Mutating a nanobody against a cytoplasmic protein

The starting design is a 117-residue nanobody that sits against a largely helical patch of its target, a cytoplasmic protein or possibly one domain of it.

Target sequence: MFDKQWLIKLANMTMPFGKYQGRVLIDLPEEYLLWFADKGFPEGELGQLLALALEIRINGQENLLDPLRNYPSIH

Starting nanobody: EVQLVESGGGLVQPGGSLTLSCAASGFTFKPLGMAWYRQAPGKKRELVAYIWNGGFILYMKSVKGRFTISRDNAKNSVYLQMNSLRAEDTAVYYCAALSRDGVRYYWGQGTLVTVSS

Modelled complex:
């Protein structure tokens, strides 16, 4: 199991730039995440979260995040 | 024809170390990522570690700090260094590769790791 804090961020943080700016990270289209996997995820925490989002999505485990979507005050 | 061949499994005492290797051949294009999964008896297969084409690495929480995934692109090989082994690490370990379109996994036949006193 991955770190719970990372799962909370995936369920609540939004994409800060690009075509899907403002969309919650776990809700990004799989094709978009696959493009990052091929070309390189961004540096730092965002890149790690996007890579984790893709892993969760390709294994069909995104429902694990449903209970965590209620933490909107994470800054 | 795509083939993934694991090696390096065996019997080891708790606290011991093993290195698993996976040799990949037959890819027309480099896979999008390569991973190690494991399956203990009576349990579902679970991700252990993933290394993406762009170089990012993910570990499952229980192995982080103990296991290290690495890749040698020139040899089309991926490795799993397993340190500080525990009884709960006992499983068949599978090498996996994700096709570049993200649609198809290729799987090896597995290599057994047994951690027992």
């Amino acid at each position: 199991m991955f770190d719970k804090q990372w799962l909370i961020k995936l369920a609540n943080m939004t994409m800060p730039f690009g075509k899907y700016q403002g969309r919650v990270l776990i809700d990004l289209p799989e094709e978009y995440l696959l493009w990052f996997a091929d070309k390189g995820f961004p540096e730092g925490e965002l890149g790690q979260l996007l890579a984790l989002a893709l892993e969760i999505r390709i294994n069909g485990q995104e429902n694990l995040l449903d209970p965590l979507r209620n933490y909107p005050s994470i800054h | 024809e795509v083939q993934l061949v694991e090696s390096g499994g065996g019997l080891v005492q708790p606290g011991g170390s093993l290195t698993l290797s996976c040799a990949a051949s037959g890819f027309t294009f480099k896979p999008l990522g390569m991973a190690w999964y494991r399956q203990a008896p009576g349990k579902k297969r679970e991700l252990v570690a993933y290394i993406w084409n762009g170089g990012f690495i993910l570990y499952m929480k229980s192995v982080k700090g103990r296991f290290t995934i690495s890749r040698d692109n020139a040899k089309n090989s991926v490795y799993l260094q397993m340190n500080s082994l525990r009884a709960e690490d006992t499983a068949v370990y599978y090498c996996a590769a994700l096709s570049r379109d993200g649609v198809r996994y290729y799987w090896g036949q597995g290599t057994l790791v047994t951690v027992s006193s």

Numbering is sequential along each chain and follows no antibody scheme. In CDR2, W52, F56 and L58 cover a mostly nonpolar surface around target F41 and A51, while N53 hydrogen-bonds to target D38 and G54 pairs backbones with target A37. L32 of CDR1 rests on target L34, A37 and D38, and framework L47 on target E55. In CDR3, R100 forms a salt bridge with target D38, and L98 and Y105 lie against target I58.

All structures and binding effects here are predictions, not measurements, and may be mistaken. Each mutant is built from and compared with the working design, the best one so far.

1. S99->G, D101->E and G102->N, all in CDR3, are together predicted to be tolerated, with no clear change. None of these positions holds the target firmly before or after. Binder V103 gains contact with target L34, perhaps offsetting the loss of hydrogen bonds from N53 and G54. The starting design is kept.

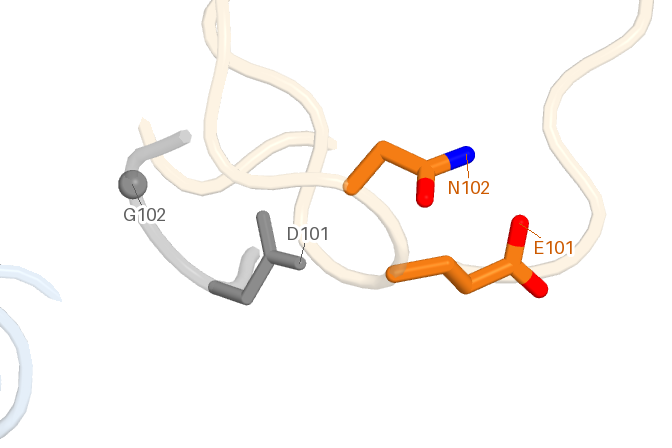
G102->N and D101->E, with the old binder laid onto the new pose, old side chains gray and new ones orange; target residues, blue in close-ups, are too distant to appear. Here and below, any dashes link polar atoms that lie close in one sampled model; the text follows the consensus of the predictions, so the two can differ.

2. With W52->F and Y105->Q, the nanobody is predicted to bind far better. The smaller ring keeps target A37 and F41 and trades target L54 for A51, while glutamine only grazes target I58 and N59. Binder N53 gains a backbone hydrogen bond to target A37. Phenylalanine may let CDR2 settle more snugly, but the credit cannot be divided between the mutations. Both enter the working design.

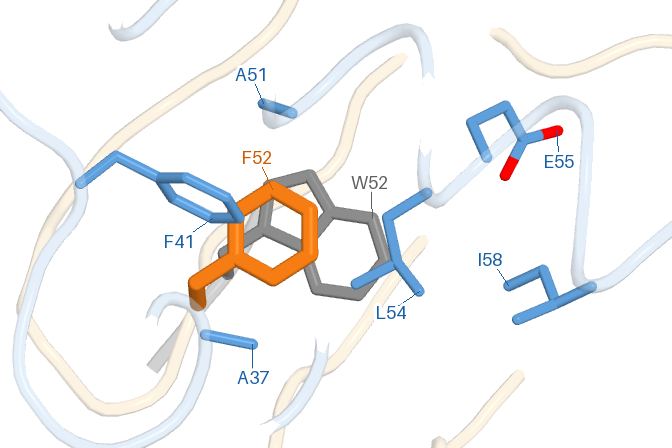
W52->F among target A37, F41, A51 and L54.

3. F52->T, N53->H and D101->S are computed to be strongly unfavorable. No reliable binding pose emerges, so any reason is inferred from the old contacts. Threonine is probably too small to cover target A37, F41 and A51, and histidine may not reproduce asparagine's hydrogen bond to target D38. All three are dropped.

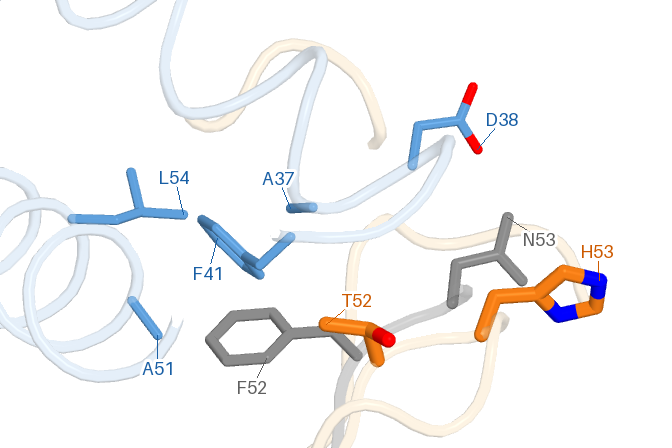
F52->T and N53->H, laid onto the earlier pose, beside target A37, D38 and F41.

4. The mutant carrying G102->D, V103->I and Q105->R is expected to be a weaker binder. I103 reaches target L34 and R105 hydrogen-bonds to target N59, while D102 makes no lasting contact. However, framework Y37 loses its own bond to target N59, and binder N53 loses its backbone bond to target A37. The new contacts may come at the expense of old ones, and the working design stands.

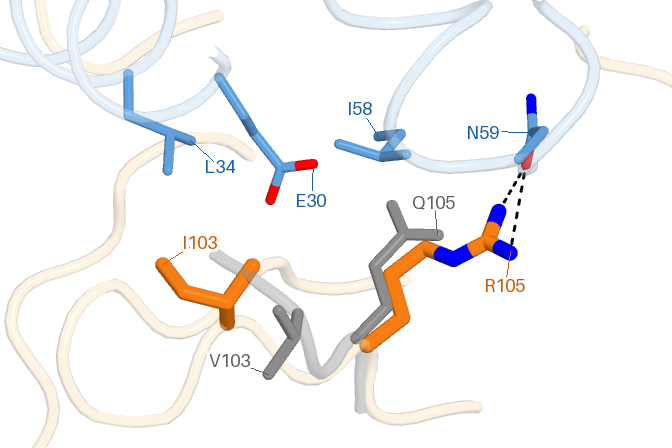
Q105->R and V103->I with target E30, L34, I58 and N59.

5. G102->D alone is predicted to be advantageous. Glycine brushed target E30, L34 and I58, and aspartate has no stable partner, yet binder V103 now meets target L34 and Q105 hydrogen-bonds to target N59. The backbone bond from binder N53 is lost again. Replacing a flexible glycine may help indirectly by shaping CDR3. The mutation is carried forward.

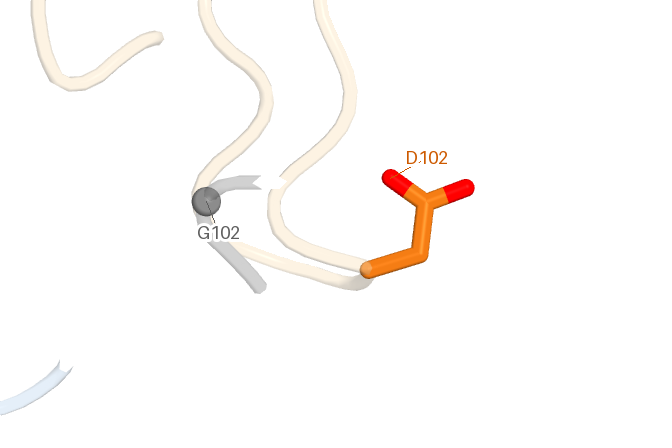
G102->D, with the old binder laid onto the new pose and no target residue in range.

6. Y50->L with F56->Q is predicted to be highly damaging, and the nanobody cannot be placed with confidence. Y50 had leaned on target E55 and I58, and F56 on target F41, G47, Q48 and A51. Removing two broad aromatic faces from CDR2 probably sacrifices much of that packing. Neither mutation is kept.

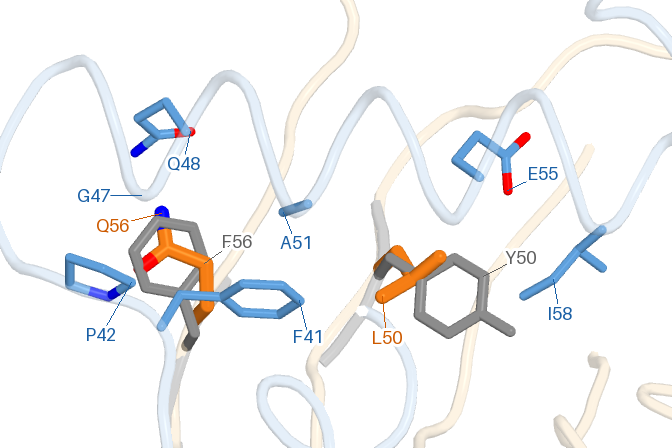
F56->Q and Y50->L with target F41, Q48, A51, E55 and I58.

7. Q105->L is computed to be very unfavorable, leaving the pose uncertain. Leucine is close to glutamine in size, but its side chain cannot hydrogen-bond to target N59. That may be only part of the reason, since mutant 2 fares well without this bond. Glutamine stays.

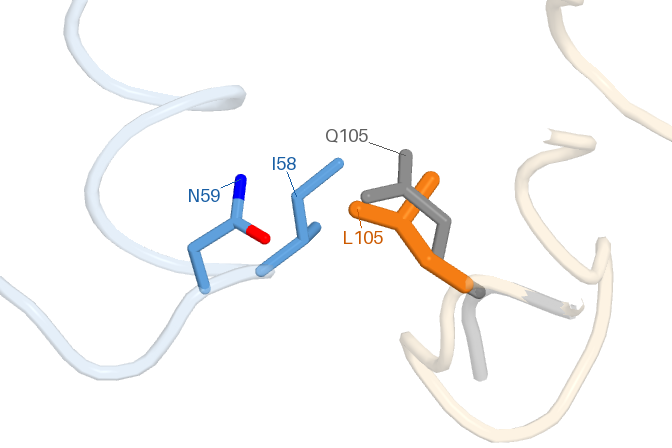
Q105->L, laid onto the earlier pose, near target I58 and N59.

8. K30->R is predicted to be neutral. This CDR1 position keeps its positive charge, and neither side chain engages the target steadily, so little effect is unsurprising. The working design retains lysine.

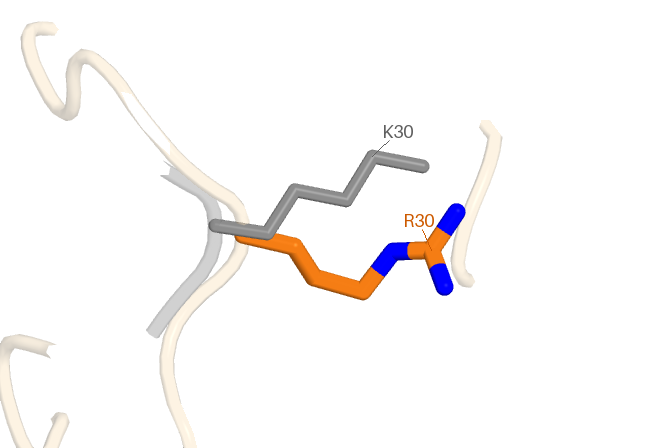
K30->R, with no target residue near enough to draw.

9. Combining L32->R and L58->I gives a mutant predicted to bind much worse, with no dependable pose. L32 had fitted against target L34 and D38, and L58 against target A51. Arginine could in principle pair with that aspartate but may suit the nonpolar leucine poorly, and isoleucine's branching may upset the fit at 58. Both are discarded.

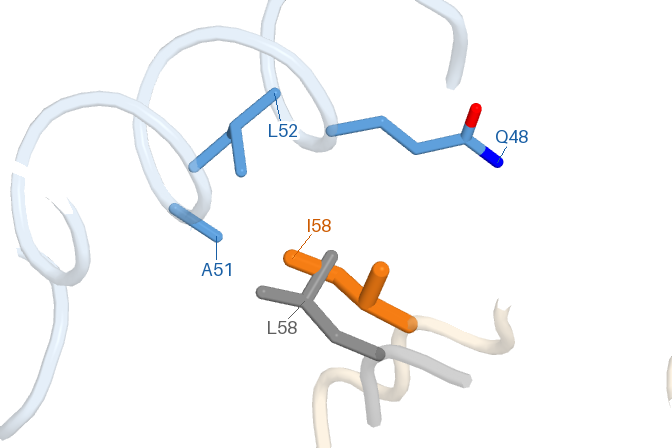
L58->I beside target Q48, A51 and L52.

10. K30->R, D101->E and V103->I are together computed to be favorable. Positions 30 and 101 still lack steady contacts, isoleucine meets target L34 as valine did, and binder N53 regains its backbone bond to target A37. The larger side chain may fill the space better, though its effect is not isolated. All three join the working design.

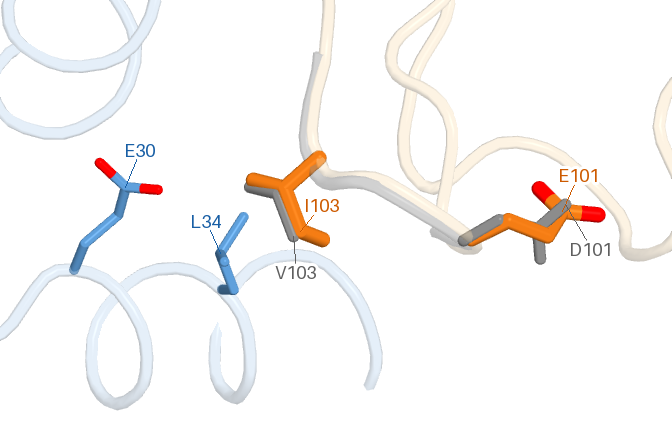
V103->I and D101->E with target E30 and L34.

11. F52->W, D102->G and Q105->K yield what is expected to be a much weaker binder. Tryptophan adds target L54 to the ring's contacts, and position 102 remains free. Lysine keeps the bond to target N59, touches target I58 and forms a salt bridge with target E55. Meanwhile binder Y50 loses its packing on those last two residues, and Y37 its bond to target N59. These losses, or the reversal of earlier mutations, may outweigh the added contacts. The mutant is set aside.

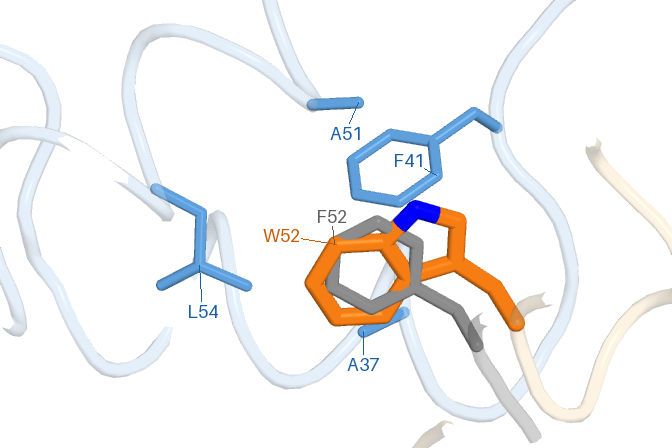
F52->W against target A37, F41, A51 and L54.

12. L32->W, G54->D and Y59->T are predicted to be severely damaging, and no convincing complex is found. G54 had bonded to the backbone of target A37, where aspartate could crowd the interface and repel target D38. Tryptophan may be too bulky beside target L34, whereas Y59 had only skimmed target F2. None is adopted.

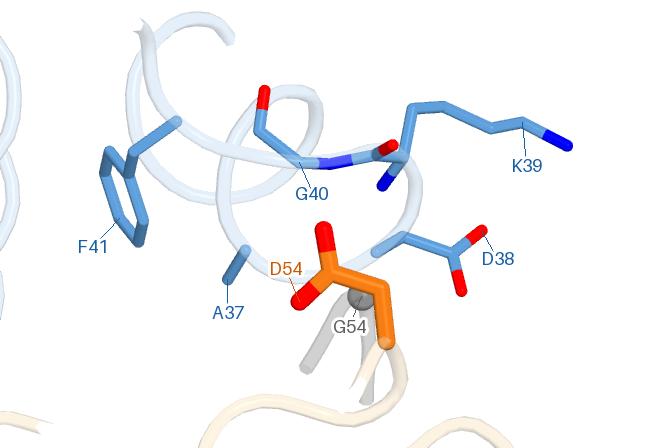
G54->D, laid onto the earlier pose, alongside target A37 through F41.

13. With F56->E alone, the nanobody is predicted to bind far worse, and its placement is unresolved. The ring had covered target F41, G47, Q48 and A51. A carboxylate is costly to remove from water and would find no positive partner among these residues, which probably explains the result. F56 remains.

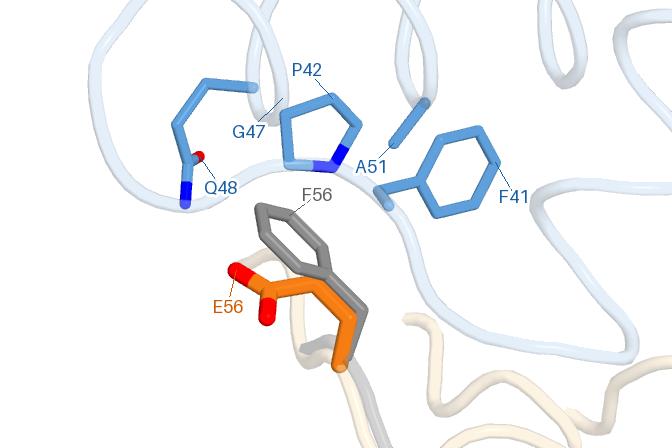
F56->E, laid onto the earlier pose, by target F41, G47, Q48 and A51.

14. Y50->R, Y59->F and I103->V are computed to be unfavorable. Arginine forms a salt bridge with target E55 but gives up tyrosine's packing there and on target I58. F59 loses a faint contact with target F2, and valine still meets target L34. Binder N53 and G54 lose their hydrogen bonds, although mutant 1 tolerates a similar loss. The salt bridge apparently fails to compensate, and the working design is unchanged.

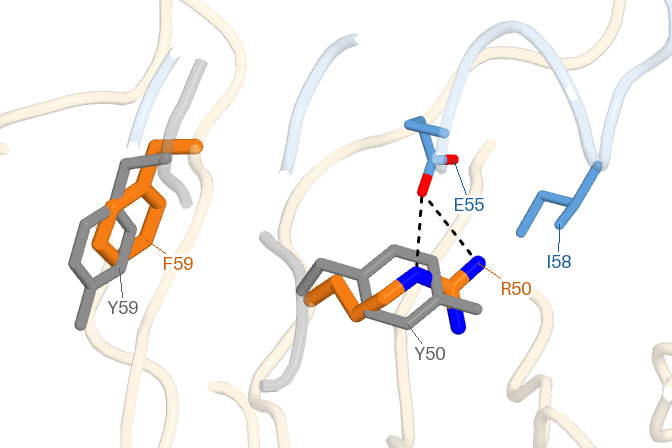
Y50->R and Y59->F with target E55 and I58.

15. Q105->L, now in the updated working design, is again predicted to be very damaging. Once more the amide that bonds to target N59 is removed and no trustworthy pose results. The repeat suggests that leucine itself suits this site poorly, and Q105 is retained.

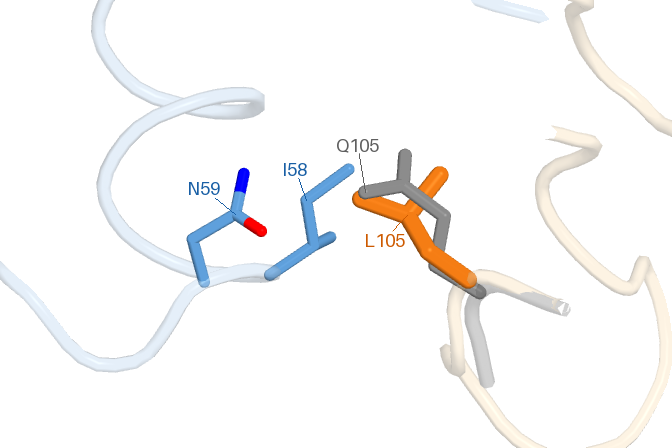
Q105->L, overlaid on the earlier pose, next to target I58 and N59.

16. The mutant with L32->R, G54->E and F56->I is expected to be a far weaker binder. Its pose is undetermined, but each mutation disturbs an existing contact. Arginine brings charge beside target L34, glutamate adds bulk near the backbone of target A37, and isoleucine replaces the flat ring against target F41. Any of them could contribute, and none is kept.

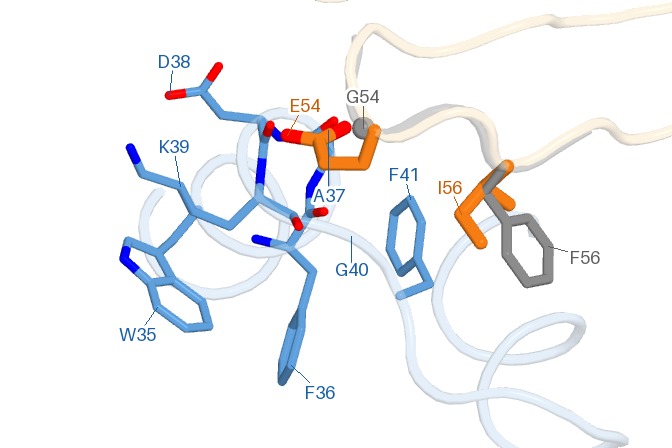
F56->I and G54->E, laid onto the earlier pose, with target W35 through F41.

The best design overall is mutant 10, which carries K30->R, W52->F, D101->E, G102->D, V103->I and Y105->Q. It is predicted to bind far better than the start, with moderate confidence in its modelled interface.

Final nanobody: EVQLVESGGGLVQPGGSLTLSCAASGFTFRPLGMAWYRQAPGKKRELVAYIFNGGFILYMKSVKGRFTISRDNAKNSVYLQMNSLRAEDTAVYYCAALSREDIRQYWGQGTLVTVSS

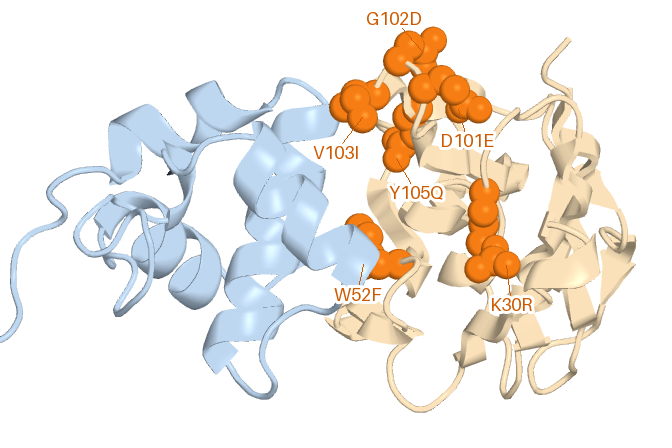
The whole final complex, target pale blue and binder pale orange, with side chains that differ from the start as orange spheres.

Against this target, the predictions favor an aromatic and nonpolar CDR2: F52 and F56 over target F41 and A51, L58 beside them, and Y50 against target E55 and I58. Aliphatic residues extend the interface, with L32 and I103 on target L34 and L98 on target I58. The favored design also matches polar groups, with N53 and R100 engaging target D38, N53 and G54 bonding to the backbone of target A37, and Y37 and Q105 bonding to target N59. Aspartate is preferred to glycine at binder position 102 despite making no steady contact.

The clearest things to avoid in the binder are glutamate at 56 and leucine at 105. Combined mutations also argue, less directly, against bulky or charged replacements for L32, acidic residues in place of G54, and loss of the rings at 50 and 52. Neither mutant that gains a salt bridge to target E55 at the cost of Y50 packing is favored.